# Tuning a nanobody against a helix-turn-helix domain-containing protein

The nanobody covered a patch near the C-terminus of its target, a helix-turn-helix domain-containing protein: one face of a helix, plus a neighbouring loop that ran into a strand.

Target sequence: MGLDQIIKESIREVVREEIQAALAQFQQQSQPNKVMRVKEAAEYLNIAVCRMYELASHPQFPVIREGRKLLFLQKDLEAWLETQKEVI

Starting nanobody: QVQLVETGGGLVQAGGSLRLSCAASGRSIKPYNVAWFRQAPGTEREFVALIYYDGTTDYADSVKGRFVISRDNDKNMAYLQMNSLKSEDTAIYYCGAGQGPLVAAMREPKDYLYWGQGTQVTVSS

Computed backbone of the complex, before any changes:
Amino acid sequence: MGLDQIIKESIREVVREEIQAALAQFQQQSQPNKVMRVKEAAEYLNIAVCRMYELASHPQFPVIREGRKLLFLQKDLEAWLETQKEVI
Amino acid sequence: QVQLVETGGGLVQAGGSLRLSCAASGRSIKPYNVAWFRQAPGTEREFVALIYYDGTTDYADSVKGRFVISRDNDKNMAYLQMNSLKSEDTAIYYCGAGQGPLVAAMREPKDYLYWGQGTQVTVSS
């Protein structure tokens, strides 16, 4: 095994470790706490984007307002859905 | 429709402790954020403590370190453990339930949709 091959193997191991660390952090972040913009949130709820804007105008609907942007946490949407199941 | 009933209030000496309970019925409290507010005569309702649906908590500065809010979703209950009570803590305590995003403060009465009728806490010196 030449010196070049040893260096390549070392670099590959460092990259693998960095990828594994990023995946662990991503899995922790992606466990029902994903941040979504309005289009993505509408797709998550399986409704039209205009309906999403109507929901977001409701005082009890869980929306985060960052200037003109609307942000939605996946966990908040899931909690909101749970309250809607019990309405009927 | 969530119905809330507070219990556990009473008369206690300064330095003592009380545990308030908030019993929910009609629906599961699990997806709701739950808060305690208090109101002394001649004042507006004041935020005391909040526990979000995921279990994270927020406290008013005046009670931080002395009061502990908790919830038990299986029993459909929320609790306020009040320690090191002061005469300034004398008030009617109200339990409220509402929805809002986890990162947003919910310290105003308008943030809550359902309310109990309150329980009196009186702290004597």

Numbering is sequential along each chain and follows no antibody scheme. All structures and binding changes here were computed from predicted interfaces, not measured.

The target's helix presented Lys75, Asp76, Ala79, Trp80, Glu82, Thr83 and Lys85, with Glu86 just beyond it. The loop supplied Gln60, Pro62 and Val63, and the strand Ile64. The binder's CDR1 lay toward the helix's C-terminal end, CDR2 met the other end, and CDR3 spanned helix and loop. Each trial was built on, and compared with, the best design so far, called the template.

## Trial 1: Y32W/Y53T/G98R

At a quick pass, these swaps seemed to hurt predicted binding. Binder Tyr32 had rested against target Thr83, and binder Tyr53 had hydrogen-bonded to target Lys75 and Asp76. The variant could not be placed reliably. Threonine may have lacked the reach, or arginine may have crowded target Gln60, but the effects were inseparable.

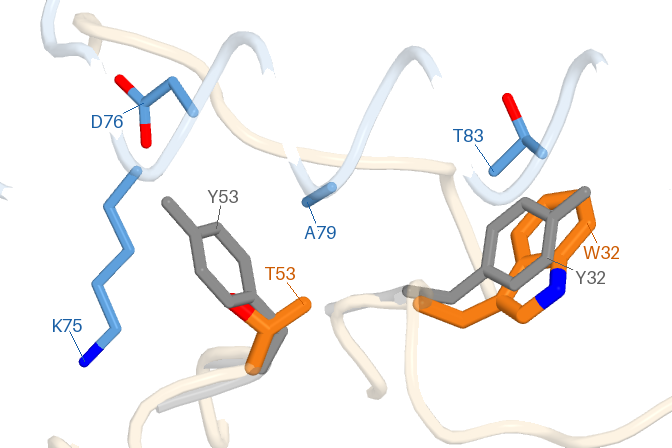
Y53T and Y32W overlaid on the earlier pose near target Lys75, Asp76, Ala79 and Thr83, with old side chains gray, new ones orange and target residues blue. Dashes in these pictures mark polar contacts in a single prediction; the text follows the consensus of the predictions, so the two can differ.

## Trial 2: Q99L

Following Q99L, the target was predicted to be bound worse than by the template. In CDR3, Gln99 had bridged target Gln60 and Thr83, hydrogen-bonding to both. Leucine cannot make a side-chain hydrogen bond, and perhaps its shape offered nothing in return, though no dependable pose confirmed this.

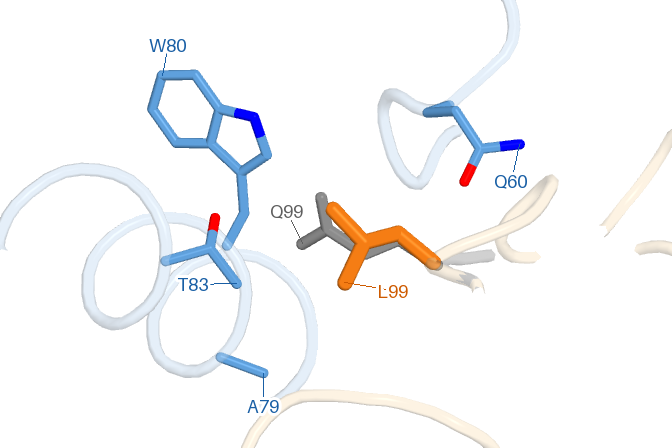
Q99L overlaid near target Gln60, Ala79, Trp80 and Thr83.

## Trial 3: S28R/P31Y/P101A

With these swaps, the binder was expected to hold the target about as before. In CDR1, Arg28 leaned on target Glu86, while Tyr31 kept proline's contacts with target Ala79 and Glu82 but lost Thr83. In CDR3, Ala101 kept target Pro62 and gave up Val63 and Ile64. Gains and losses may have cancelled, and the template stayed.

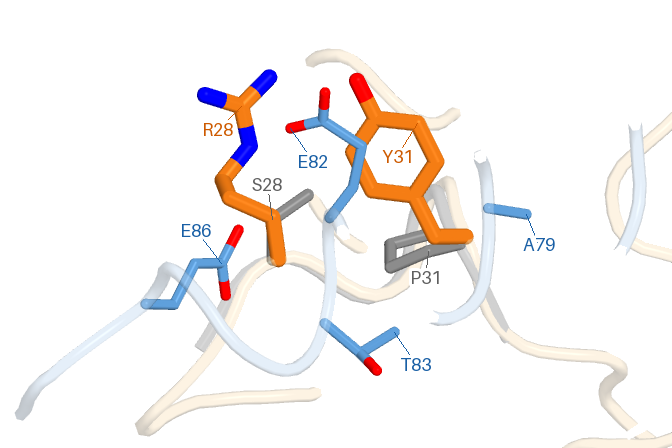
P31Y and S28R beside target Ala79, Glu82, Thr83 and Glu86.

## Trial 4: G26T/S28R/P31Y

The short version for this CDR1 trio: better predicted binding. Thr26 hydrogen-bonded to target Glu86, where glycine had made no lasting contact. Ser28 had only grazed that glutamate, but Arg28 formed a salt bridge with target Glu82 and bonded to its backbone, despite the like charge of target Lys85 nearby. Tyr31 again covered target Ala79 and Glu82, while binder Arg27 lost its hold on target Thr83 and Glu86.

The new polar links plausibly outweighed those losses, though no swap was isolated. All three were carried forward.

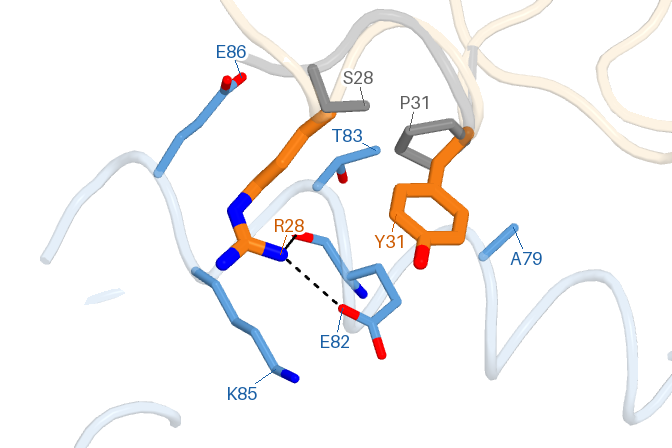
P31Y and S28R with target Ala79, Glu82, Thr83, Lys85 and Glu86.

## Trial 5: P101D

On a quick look, P101D seemed to hurt modelled binding badly. Binder Pro101 had sat against the nonpolar target residues Pro62, Val63 and Ile64. No trustworthy pose emerged, but stripping water from a carboxylate on that greasy patch would probably be costly.

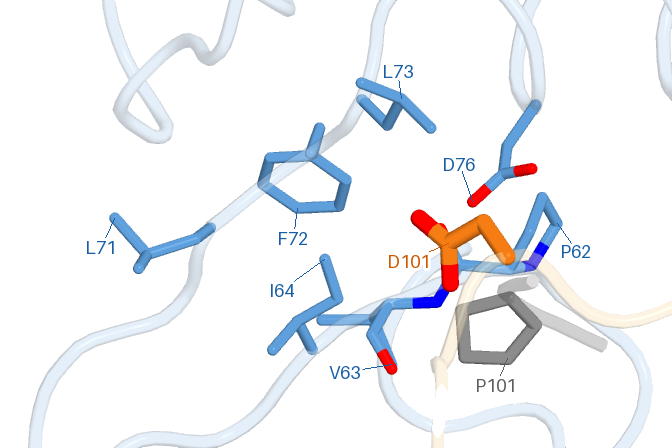
P101D overlaid near target Pro62, Val63, Ile64, Leu73 and Asp76.

## Trial 6: Y32H/Y53W/V103P

After these swaps, the target was expected to be bound far worse, and the pose became uncertain. Tryptophan lacks the hydroxyl that binder Tyr53 had offered target Lys75 and Asp76. Histidine shrank the ring beside target Thr83, and proline may have bent CDR3 where Val103 had met target Ile64. Any of these could have contributed.

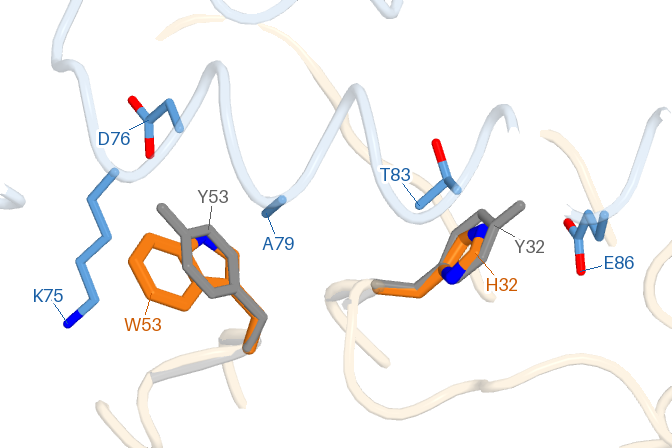
Y53W and Y32H overlaid near target Lys75, Asp76, Ala79, Thr83 and Glu86.

## Trial 7: L113F

With L113F, the binder was predicted to bind less avidly. Leu113 in CDR3 had only brushed target Gln60. Phenylalanine pressed against it, but the backbone hydrogen bonds from binder Gln99 and Asp111 to that glutamine disappeared. The added contact apparently did not pay for them.

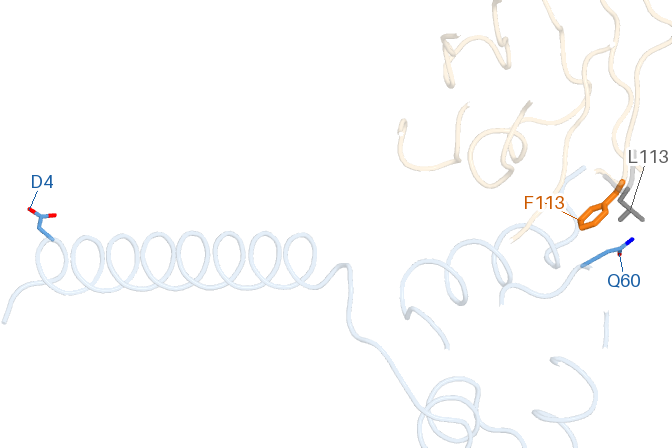
L113F with target Gln60 and Asp4.

## Trial 8: G98S

In short, G98S gave worse computed binding. The new CDR3 serine hydrogen-bonded to target Gln60, which glycine had scarcely reached. However, binder Gln99 lost its backbone bond and packing there, and binder Pro101 left target Val63. A new hydrogen bond can evidently displace more than it adds.

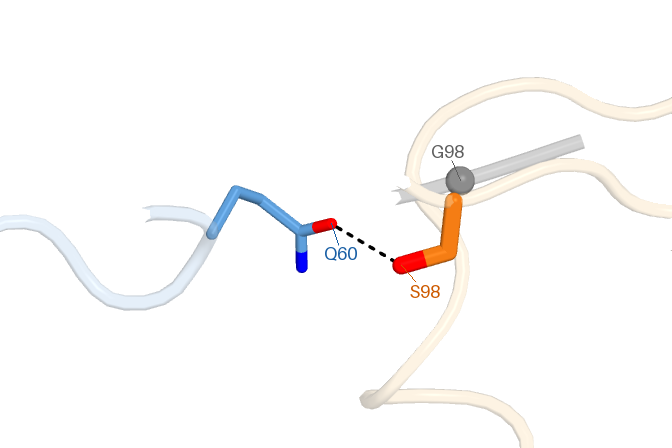
G98S beside target Gln60.

## Trial 9: P101A/V103T/L113A

At first reading, these CDR3 swaps seemed to help predicted binding. Ala101 retained only target Pro62, and Thr103 loosened valine's contact with target Ile64. Meanwhile, Ala113 settled against target Gln60, and binder Gln99 reached target Trp80. Smaller side chains may have let the loop seat better, though none earned individual credit. All three entered the template.

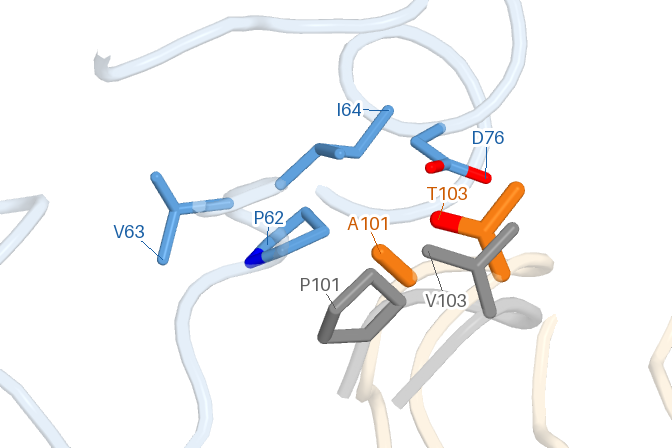
P101A and V103T with target Pro62, Val63, Ile64 and Asp76.

## Trial 10: T26G/Q99N/G100L

Following this set, the computed hold on the target was far worse than the template's, with no clear pose. Binder Thr26 had no persistent contact by now, so suspicion fell on CDR3. Asparagine may have been too short to span target Gln60, Trp80 and Thr83, and leucine too bulky where Gly100 had skimmed target Gln60 and Pro62.

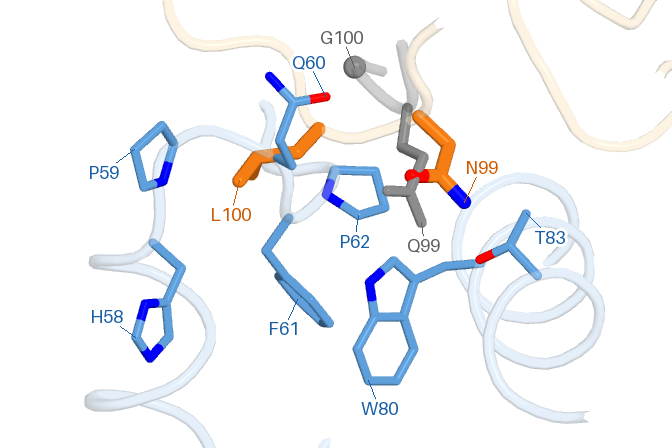
Q99N and G100L overlaid near target Gln60, Pro62, Trp80 and Thr83.

## Trial 11: Y31M/Y53R/D54Y

Carrying these swaps, the binder was expected to bind much less avidly. Both tyrosines had lain along the target helix, while binder Asp54 had lightly touched target Lys75. The geometry was unresolved, but adding arginine and removing an acid beside that lysine could have made CDR2 repel it.

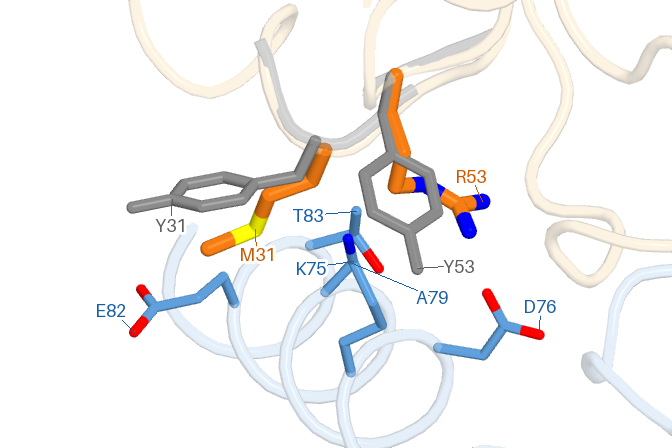
Y53R and Y31M overlaid near target Lys75, Asp76, Ala79 and Glu82.

## Trial 12: Y31W/L102I/Y112K

The brief verdict here: far worse predicted binding. Binder Tyr31 had covered target Ala79 and Glu82, and binder Tyr112 had just reached target Gln60. Binder Leu102 had touched target Lys75 while its backbone bonded to Asp76. Isoleucine, which branches next to the backbone, might have disturbed that bond, but without a credible pose the cause stayed open.

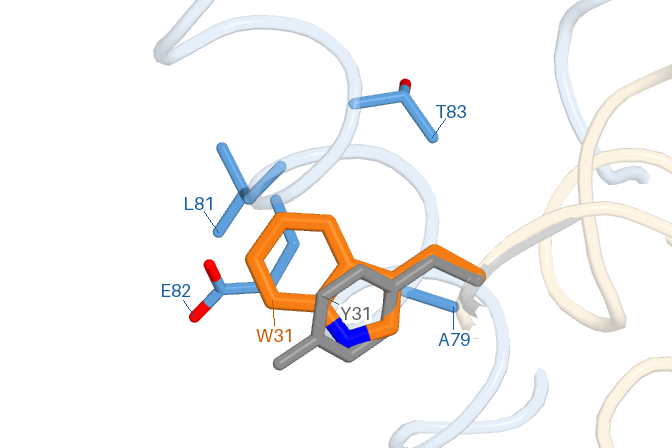
Y31W overlaid near target Ala79, Leu81, Glu82 and Thr83.

## Trial 13: Y32T/L102D/K110N

On a quick pass, this combination seemed to damage modelled binding severely, leaving no settled pose. Aspartate put a negative charge where the binder's backbone had bonded to target Asp76, so repulsion was plausible. The ring against target Thr83 went too, whereas binder Lys110 had been marginal at target Gln60.

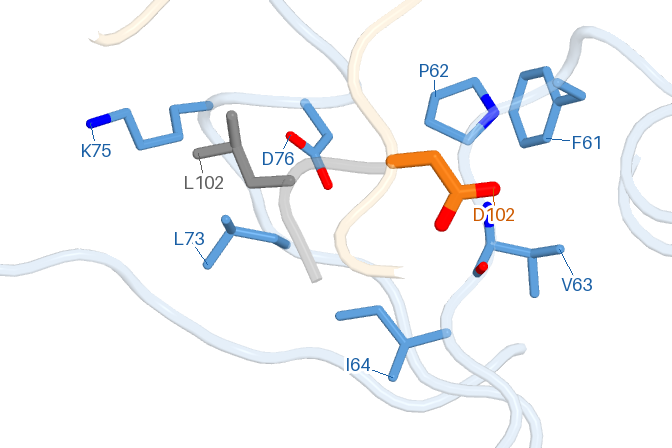
L102D overlaid near target Pro62, Ile64, Leu73, Lys75 and Asp76.

## Trial 14: T26G/Q99V/A113Q

After these swaps, the target was predicted to be held far more weakly. Valine removed binder Gln99's hydrogen bond to target Thr83 and may have been too short to compensate. Glutamine added bulk where binder Ala113 had fitted against target Gln60. The uncertain placement left both explanations tentative.

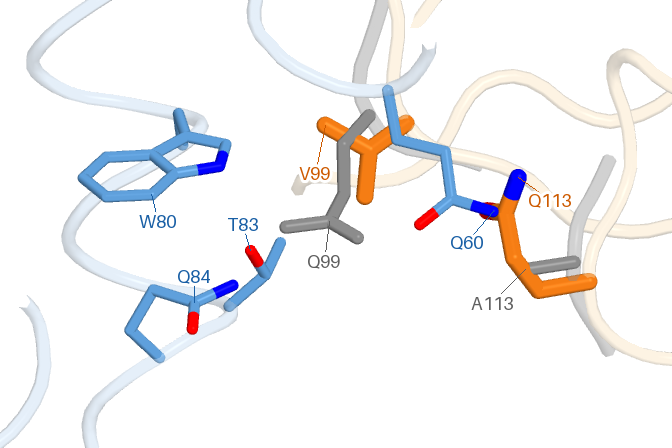
Q99V and A113Q with target Gln60, Trp80, Thr83 and Gln84.

## Trial 15: Y53K/Q99M/L102H

With this trio, the binder was modelled as far less avid. Binder Tyr53 and Leu102, both hydrogen-bond partners of target Asp76, changed together with the residue bridging target Gln60 and Thr83. No convincing pose remained to show which loss mattered most.

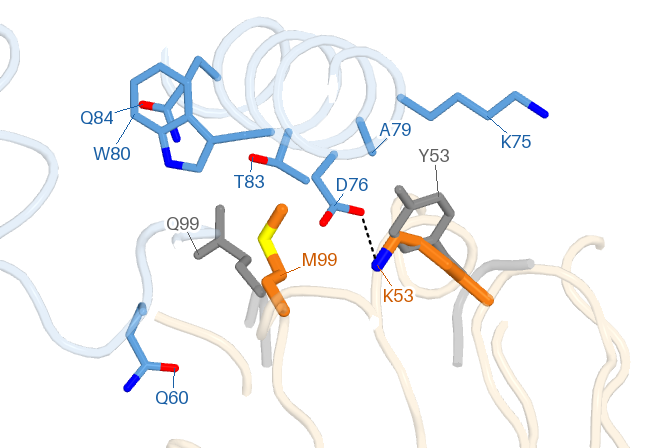
Q99M and Y53K with target Gln60, Lys75, Asp76, Trp80 and Thr83.

## Trial 16: Y53F/Q99Y/Y112R

The short version for these swaps: much worse expected binding, with no reliable pose. Phenylalanine kept binder Tyr53's ring but dropped the hydroxyl facing target Asp76. Tyrosine may have overfilled the space by target Trp80, and arginine added charge near target Gln60. The hydroxyl's own worth was not isolated.

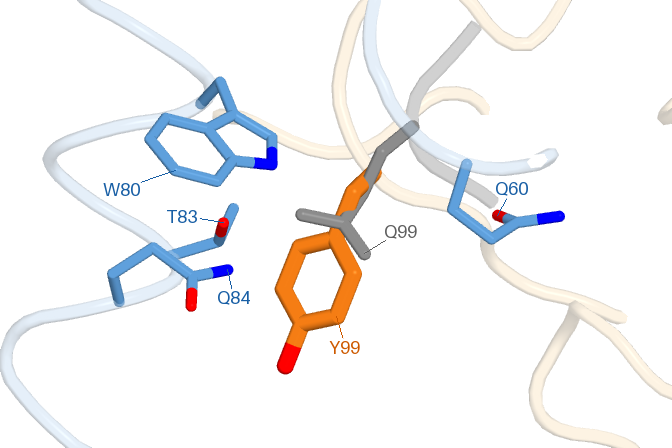
Q99Y overlaid near target Gln60, Trp80, Thr83 and Gln84.

## Trial 17: L102F

At a glance, L102F seemed to hurt predicted binding greatly. Binder Leu102 had fitted beside target Lys75 with its backbone bonded to Asp76. Although the variant's position was unclear, this lone swap suggested that a broad, rigid ring did not fit there.

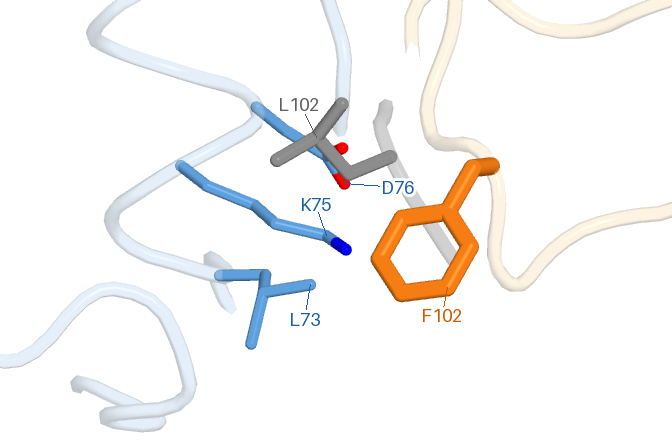
L102F with target Leu73, Lys75 and Asp76.

## Trial 18: Q99I

Following Q99I, the target was predicted to be bound far better than by the template, and the swap was kept. Binder Ile99 gave up the hydrogen bond to target Thr83 but preserved the backbone bond to Gln60. It nestled among target Gln60, Trp80, Thr83 and, newly, Pro62.

That largely nonpolar niche probably suited isoleucine's particular shape. Greasiness alone was a poor explanation, since leucine had fared worse, albeit on an earlier template, as had valine and methionine alongside other swaps.

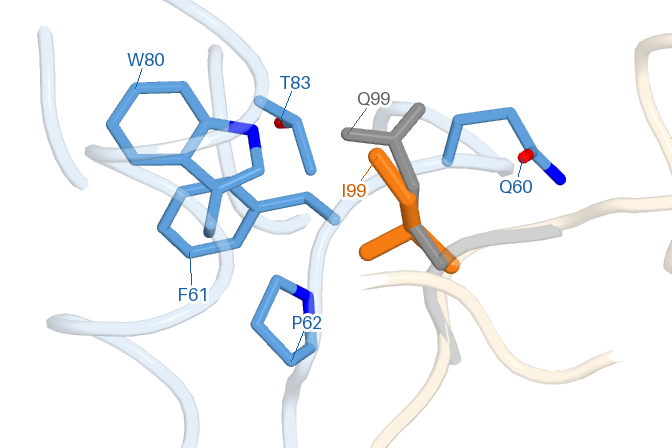
Q99I among target Gln60, Phe61, Pro62, Trp80 and Thr83.

## The resulting design and the target's preferences

The best design overall came from trial 18. It carried G26T/S28R/P31Y/Q99I/P101A/V103T/L113A and was predicted to bind far better than the start, with a confidently modelled interface.

Final sequence: QVQLVETGGGLVQAGGSLRLSCAASTRRIKYYNVAWFRQAPGTEREFVALIYYDGTTDYADSVKGRFVISRDNDKNMAYLQMNSLKSEDTAIYYCGAGIGALTAAMREPKDYAYWGQGTQVTVSS

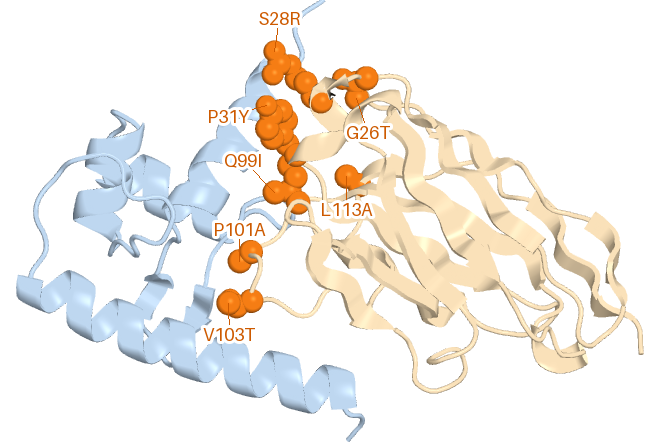
The whole final complex, with the target pale blue, the binder pale orange and side chains that differ from the start as orange spheres.

Along the target's helix, the predictions favored flat rings and well-placed polar groups: binder Tyr53 bonding to target Lys75 and Asp76, Tyr31 over target Ala79 and Glu82, Tyr32 at target Thr83 and Glu86, and Arg28 paired with target Glu82. Every variant replacing Tyr32 or Tyr53 lost ground, though always with other swaps present.

In CDR3, they favored closely fitted aliphatic side chains: isoleucine at 99 between target Pro62 and Trp80, leucine at 102 and, as part of a combined change, alanines at 101 and 113. They disfavored aspartate at 101, phenylalanine at 102, and additions at 98 or 113 that displaced the binder's backbone hydrogen bonds to target Gln60.